# A minibinder for a Hyphomicrobiales cytoplasmic protein

The starting design is a helical minibinder of 86 residues, modelled against a cytoplasmic protein from Hyphomicrobiales, or possibly one domain of it. Every structure and every effect on binding here is a computer prediction, not a measurement.

Target: MDIIYKEINEFTRQQEYRVSAARQNAALFLTCGIDLADAMAQRGEERKITIIRLGRLLERERLRGIRRHWSYDLNRHIALKQAYETLARNDASSC

Starting design: PSSPEEEERAAVAIFKQLQRLARVRISERKARKIVAWLRRQGFDASQLGNVLEMLRRASPRQRAIFRRSFANAVDNAWANVPAEEQ

In silico complex, binder last:
């Protein structure tokens, strides 16, 4: 009984992660044209370049928000922040 | 705001106005969970207030773009709220 309940809980968490990851990927692609899944597969220099690119885009969006620029997009800002932190976190912990 | 509770109330109040302007229908409970998550990501009342002011001054075309983008942001944020809080 405990094993079956534990397996159901683990399956549920995996599905929630997949849904969240898919939405994060879709948000980034729709707002910035960046495929997060491709970025996550990158290694070495290519990955570092992508992290730098995301950081530049994130800073630009942050400044748009502070300056109340008409092109500021809350969804894009959230997507950029999540993508940047995801890539930077994995780089620090995986390397 | 002089306390975290006041900051939260301000953020929720601003978020509810964004909901009205964007015509996003979500429960107050769901809205509070989304706001709590947004604040943990660094999107506080000041930043949400800037978004509200930009929307209030927006042309009708820019407002339509905002409505679509805001609905997507709500869905994205909700997907990141822990399942046990949903």
């Amino acid at each position: 009984m405990d094993i079956i309940y534990k397996e159901i809980n683990e399956f549920t968490r995996q599905q929630e992660y997949r849904v969240s990851a898919a939405r994060q990927n879709a948000a980034l692609f729709l707002t910035c044209g960046i495929d997060l899944a491709d970025a996550m597969a990158q290694r070495g220099e290519e990955r570092k370049i992508t992290i730098i690119r995301l950081g530049r885009l994130l800073e630009r969006e942050r400044l748009r928000g502070i300056r109340r620029h008409w092109s500021y997009d809350l969804n894009r800002h959230i997507a950029l922040k999540q993508a940047y932190e995801t890539l930077a976190r994995n780089d620090a912990s995986s390397c | 705001p002089s306390s975290p509770e006041e900051e939260e109330r301000a953020a929720v109040a601003i978020f509810k106005q964004l909901q009205r302007l964007a015509r996003v229908r979500i429960s107050e409970r769901k809205a509070r969970k989304i706001v709590a998550w947004l604040r943990r990501q660094g999107f506080d009342a000041s930043q949400l207030g800037n978004v509200l002011e930009m929307l209030r001054r927006a042309s009708p075309r820019q407002r339509a773009i905002f409505r679509r983008s805001f609905a997507n942001a709500v869905d994205n944020a909700w997907a990141n709220v822990p399942a046990e809080e949903q």

The binder's helix 2 and the following loop rest against the target helix around Ile78. Helix 3 covers target Arg68 and Tyr72, while helix 4 runs past target Asp73, Leu74 and Asn75. Each mutant is made from and compared with the current lead, initially the starting design. Substitutions always refer to the binder.

## Around the target's Asp73 to Glu85

What happens with F43Y and A73L together? Binder Phe43 nestles against target Leu74, His77, Ile78 and Lys81, and binder Ala73 touches target Asn75.

Result: The mutant ranks far worse, and the model cannot place it reliably. Both side chains grow, so crowding is plausible, but neither can be singled out.

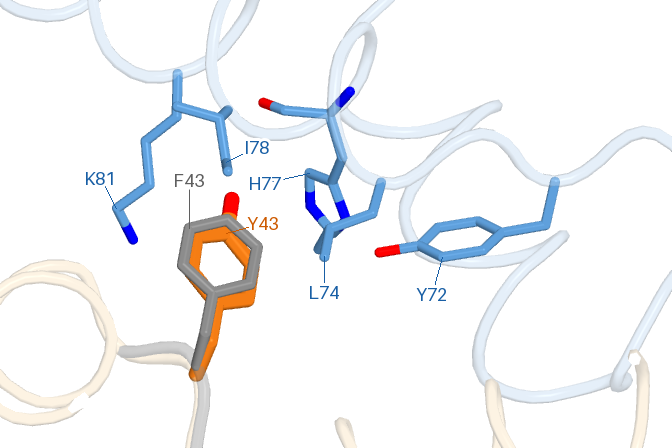
F43Y overlaid on the starting pose, with the old side chain gray, the new one orange, and target Tyr72, Leu74, His77, Ile78 and Lys81 blue. In every panel, a dashed line is a polar contact in that particular model; the description keeps to bonds found in a majority of the models.

How does S69T fare? Ser69, on binder helix 4, hydrogen-bonds to target Asp73.

Result: Predicted binding is weaker, with no dependable pose. Threonine keeps the hydroxyl, but its branch next to the backbone may suit this helical site poorly.

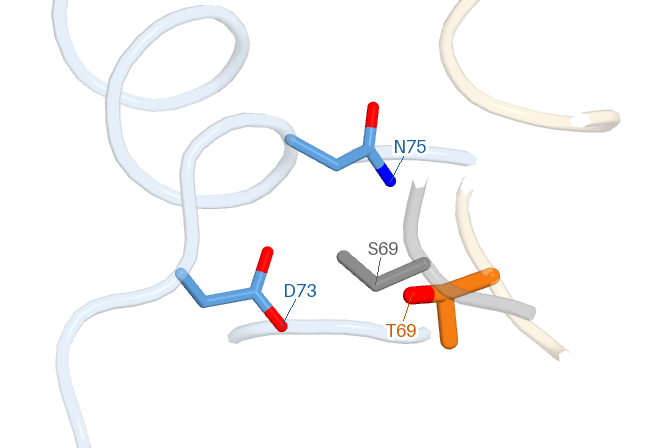
S69T superimposed on the starting pose, near target Asp73 and Asn75.

What does Q41E do? Gln41, on binder helix 2, only grazes target Lys81 and Glu85.

Result: It ranks better and becomes the current lead. Glu41 makes a backbone hydrogen bond with target Lys81. Attraction to that lysine may outweigh the like charges now close together: Glu41 by target Glu85, and binder Arg57 by target Arg68.

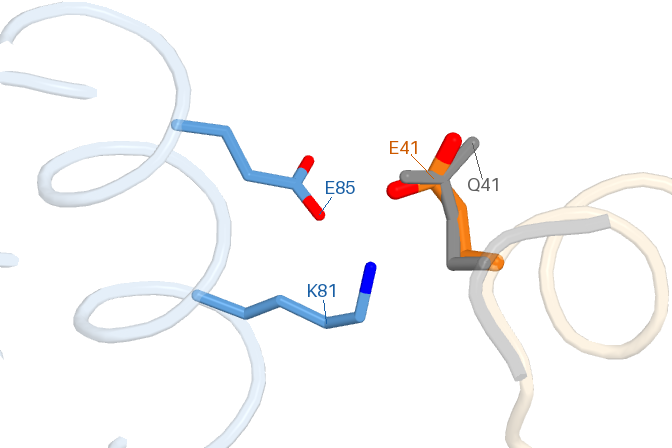
Q41E beside target Lys81 and Glu85.

## Near the target's Arg23 and Arg68

Does A79S matter? Ala79, on binder helix 4, lightly brushes target Ser20 and Arg23.

Result: This mutant is much less likely to bind, by the model, and its placement is uncertain. Such light contacts do not explain the loss, though serine is less favorable in helices than alanine.

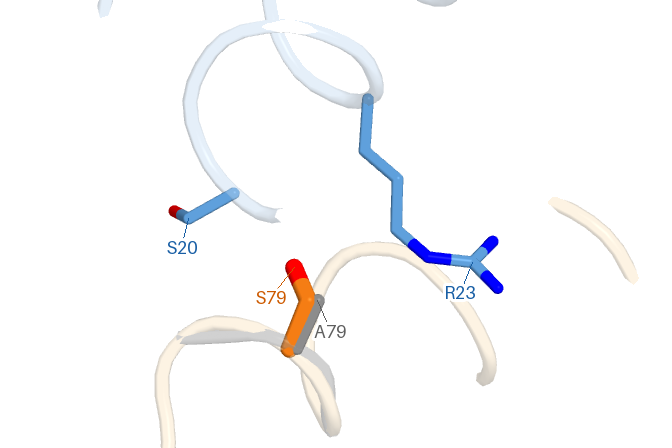
A79S laid onto the lead's pose, near target Ser20 and Arg23.

What follows from N50H? Asn50, on binder helix 3, lies against target Arg68 and hydrogen-bonds to it.

Result: Predicted binding is far weaker, and no reliable arrangement emerges. The larger ring may be unable to reproduce the amide's hydrogen bond.

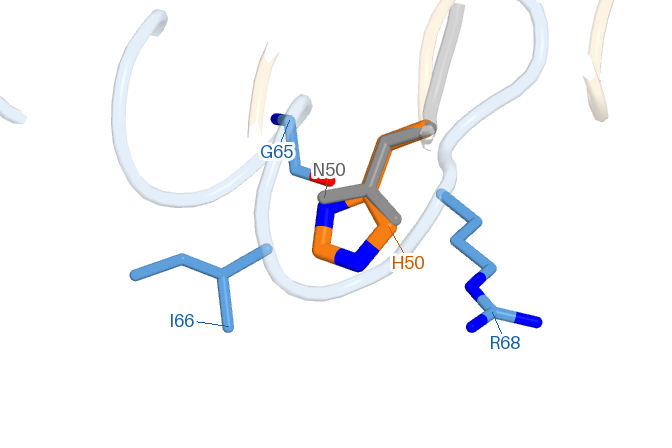
N50H with target Gly65, Ile66 and Arg68.

And E53D? Glu53, a turn along the same binder helix, also leans on target Arg68.

Result: It ranks far worse, without a trustworthy pose. The charge is unchanged, so aspartate's shape or its low preference for helices may be responsible.

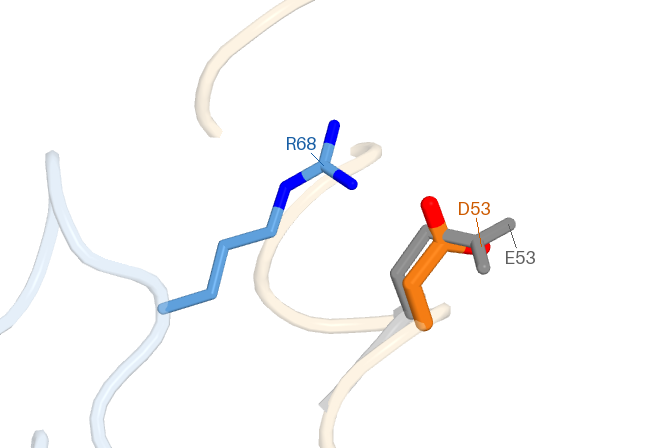
E53D overlaid on the lead's pose beside target Arg68.

How do Q47V and N50E fare together? Gln47, on binder helix 3, has no lasting target contact, while binder Asn50 hydrogen-bonds to target Arg68.

Result: The pair is expected to reduce affinity. Val47 skims target Tyr72, and Glu50 forms a salt bridge with target Arg68. Binder Phe66, Ser69 and Asn72 gain contacts with target Trp70, the Leu74 backbone and Asn75, respectively. These gains leave the decline unexplained.

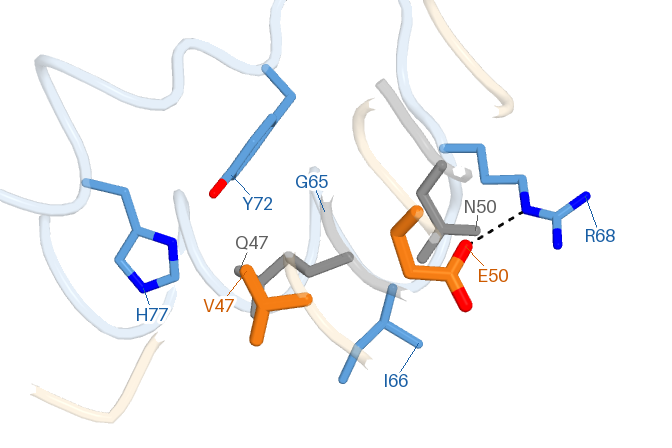
Q47V and N50E among target Gly65, Ile66, Arg68, Tyr72 and His77.

## Binder helices 2 and 4

What does E41Y change? Binder Glu41 has a backbone hydrogen bond with target Lys81 and sits near target Glu85.

Result: The mutant is expected to be a much weaker binder, and its position is unresolved. A bulky neutral ring probably forfeits the attraction to the lysine.

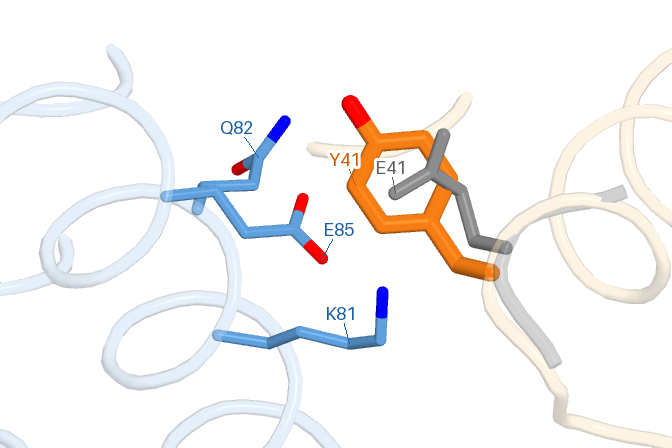
E41Y placed on the lead's pose, with target Lys81, Gln82 and Glu85.

What about E41I with S69R? Binder Glu41 and Ser69 hydrogen-bond with target Lys81 and Asp73, respectively.

Result: The combination ranks far worse and cannot be placed with confidence. Losing the acid may hurt again, but the long arginine could also contribute.

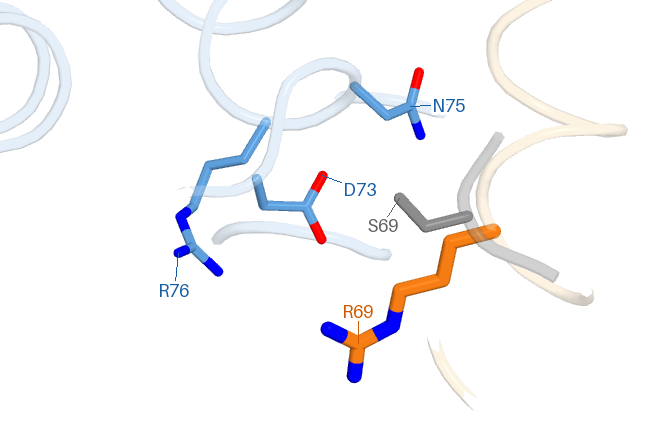
S69R superimposed on the lead's pose, near target Asp73, Asn75 and Arg76.

How does A73Q compare? Ala73, on binder helix 4, sits against target Asn75.

Result: Predicted affinity falls sharply, leaving no credible pose. Space here is probably tight, which would also fit the earlier mutant containing A73L.

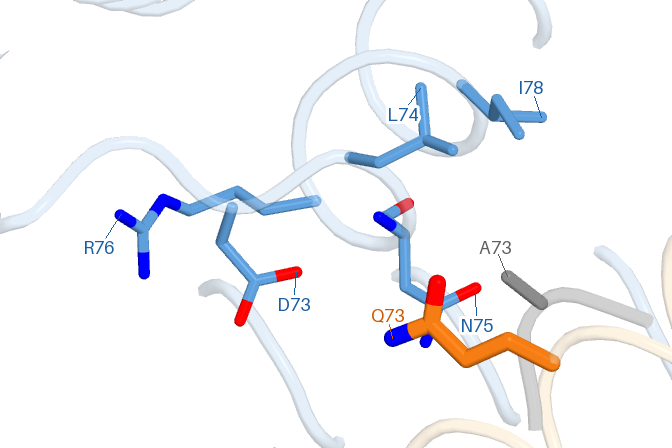
A73Q laid onto the lead's pose among target Asp73, Leu74, Asn75, Arg76 and Ile78.

## Around the target's Tyr72

What is the effect of Q47W? Binder Gln47 makes no consistent contact with the target.

Result: The substitution is expected to enhance affinity and joins Q41E in the current lead. Trp47 lies against target Arg62, Gly65, Ile66, Tyr72 and His77, and hydrogen-bonds to that tyrosine. Its broad ring appears to cover a surface that glutamine and valine leave largely open.

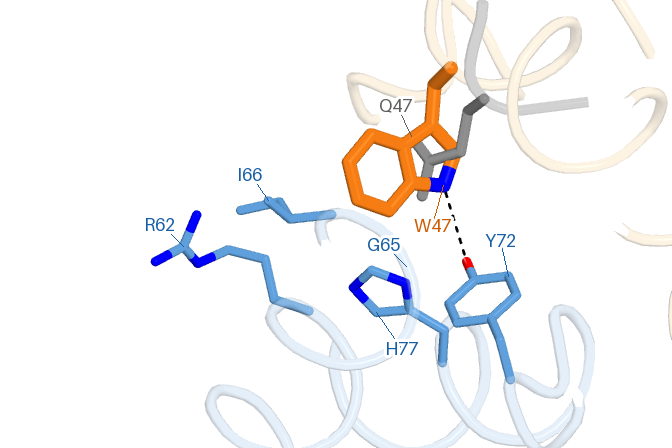
Q47W with target Arg62, Gly65, Ile66, Tyr72 and His77.

What do F66Q and S69F do together? On binder helix 4, Phe66 has no persistent target partner, and Ser69 hydrogen-bonds to target Asp73.

Result: Predicted binding is stronger, and both substitutions enter the current lead. Gln66 hydrogen-bonds to the backbone of target Trp70, while Phe69 covers target Ser71, Tyr72 and Asp73. Binder Asn50 also regains packing against target Arg68. The new side chains may jointly improve the fit to this loop.

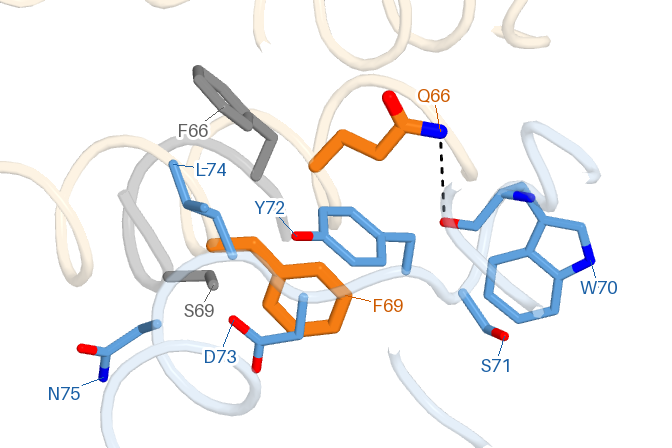
F66Q and S69F along the target stretch from Trp70 to Asn75.

Does F69N alter the picture? Binder Phe69 spans target Ser71, Tyr72 and Asp73.

Result: The mutant ranks about the same, so Phe69 stays. Asn69 touches only target Asp73. The ring therefore seems dispensable, hinting that Gln66 matters, although F66Q is never tested alone.

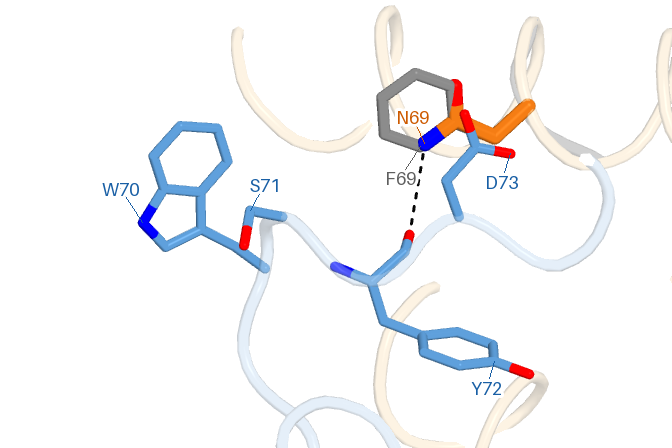
F69N beside target Trp70, Ser71, Tyr72 and Asp73.

What comes of M54L? Met54, on binder helix 3, contacts target Gly65, Arg68 and Tyr72.

Result: Predicted binding is essentially unchanged, and the current lead stands. Leu54 meets target Arg68, His69, Trp70 and Tyr72, apparently trading one patch of packing for a comparable one.

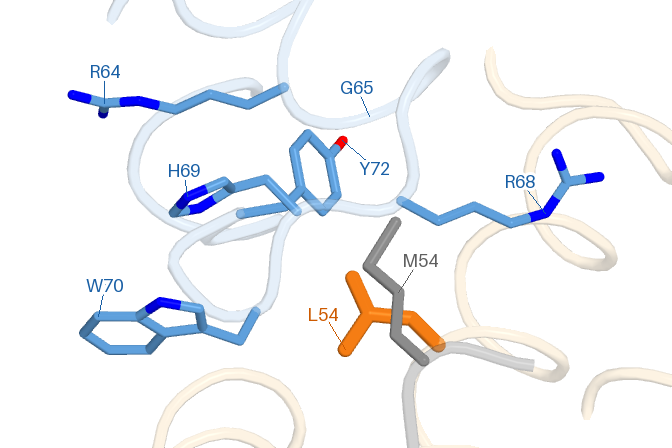
M54L among target Gly65, Arg68, His69, Trp70 and Tyr72.

And M54T? This puts a small polar residue where binder Met54 meets target Gly65, Arg68 and Tyr72.

Result: It ranks roughly level and is not kept. Thr54 reaches only target Arg68, against which binder Arg57 gains packing and binder Asn50 loses it. Methionine's wider reach seems unnecessary in this lead.

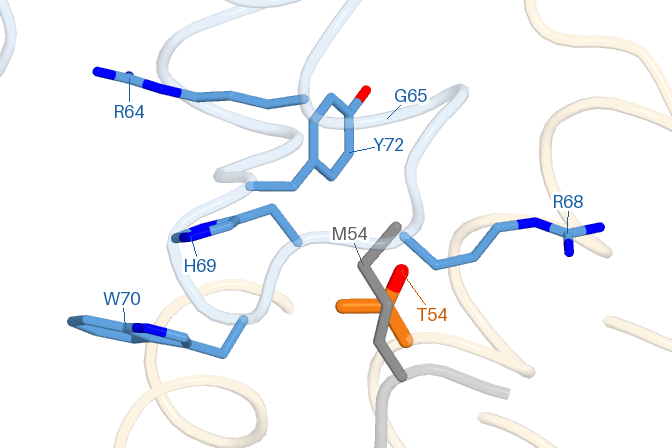
M54T near target Gly65, Arg68, His69, Trp70 and Tyr72.

How do W47F and Q66S behave together? Binder Trp47 contacts target Arg62, Gly65, Ile66, Tyr72 and His77, and binder Gln66 bonds to the backbone of target Trp70.

Result: By the model, this mutant is far less likely to bind. Ser66 keeps the backbone hydrogen bond, but Phe47 loses target Arg62, Ile66 and the hydrogen bond to Tyr72. Binder Met54 picks up target His69 and Trp70. The smaller ring is the likelier cause, though the pairing prevents a firm assignment.

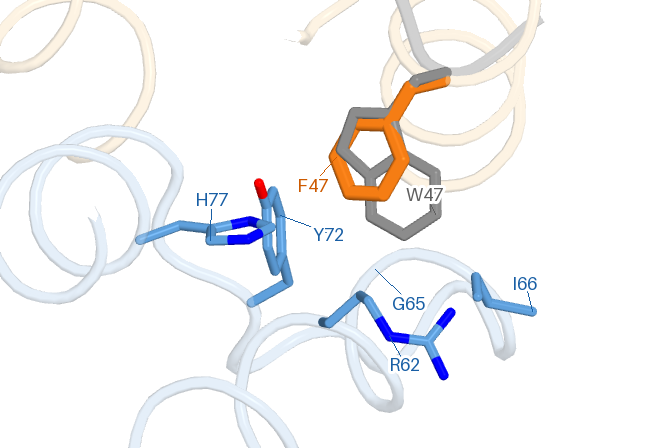
W47F with target Arg62, Gly65, Ile66, Tyr72 and His77.

## Near the target's Arg68 and Glu16

What does E53Y bring? Binder Glu53 rests against target Arg68.

Result: Expected affinity is about the same, so the current lead remains. Tyr53 keeps that contact, and binder Met54 adds one with target His69. A negative charge appears unnecessary here.

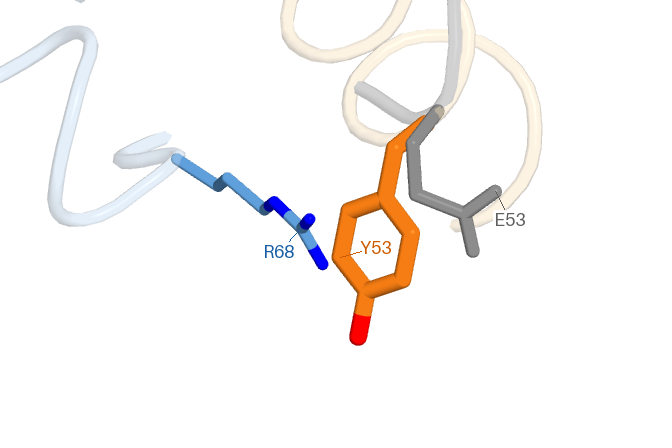
E53Y beside target Arg68.

How about E53V? A short, branched side chain replaces binder Glu53 against target Arg68.

Result: This mutant also ranks level and is not carried forward. Val53 still touches the arginine, so shortness alone is unlikely to explain E53D. That substitution is made in an earlier lead, however, which may be less tolerant.

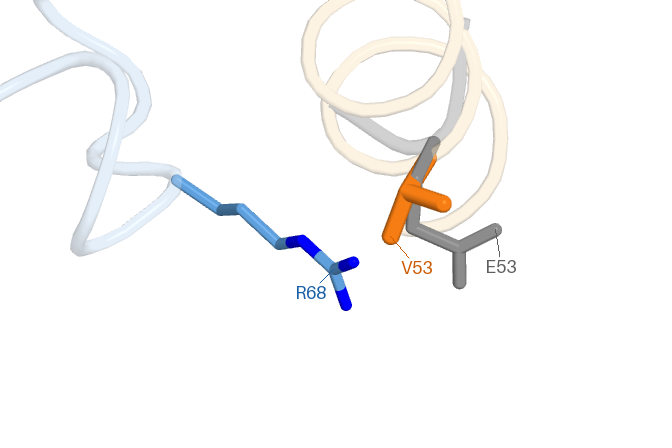
E53V next to target Arg68.

Does A83K make a difference? Ala83, in the binder's terminal loop, scarcely reaches target Glu16.

Result: Predicted binding holds steady, and Ala83 stays. Lys83 lies against target Glu16 without a salt bridge, perhaps because this end of the binder is too mobile to hold one.

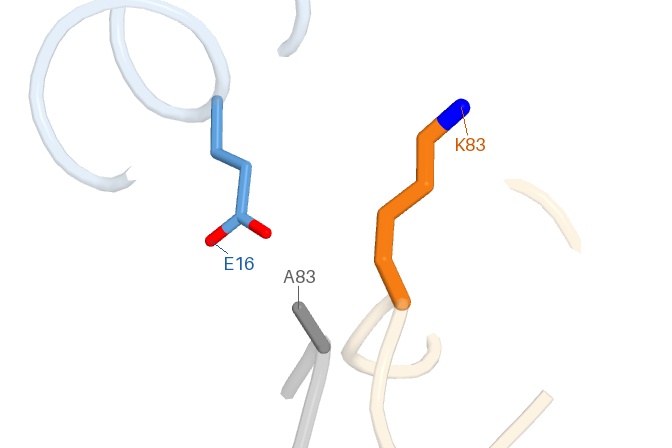
A83K beside target Glu16.

## The whole interface

The best design carries Q41E, Q47W, F66Q and S69F. It ranks far better than the start, and its interface is predicted with confidence.

Final design: PSSPEEEERAAVAIFKQLQRLARVRISERKARKIVAWLRREGFDASWLGNVLEMLRRASPRQRAIQRRFFANAVDNAWANVPAEEQ

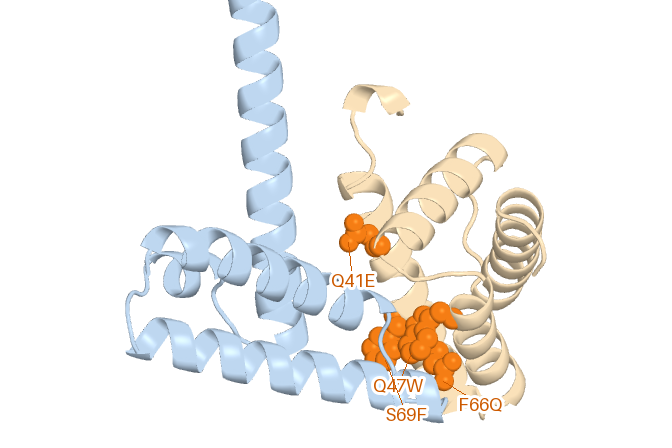
The final complex, with the target pale blue, the binder pale orange and the side chains that differ from the start as orange spheres.

The predictions favor tryptophan at binder position 47, where it combines broad packing with a hydrogen bond to target Tyr72. They also favor glutamate at 41, which forms a salt bridge with target Lys81 in the final complex. Along the target loop, they favor glutamine at binder position 66, bonding to the backbone of target Trp70, paired with phenylalanine or asparagine at 69.

Binder Trp37 and Phe43 provide aromatic packing around target Ile78, and binder Val51 meets target Tyr72, though none is tested alone. The model prefers keeping binder Asn50 against target Arg68 and small alanines at binder positions 73 and 79. In the final design, positions 53, 54 and 83 tolerate the replacements tried.

The predictions argue against tyrosine at binder position 41, histidine at 50, aspartate at 53, threonine at 69, added bulk at 73, serine at 79, and the pairing of W47F with Q66S.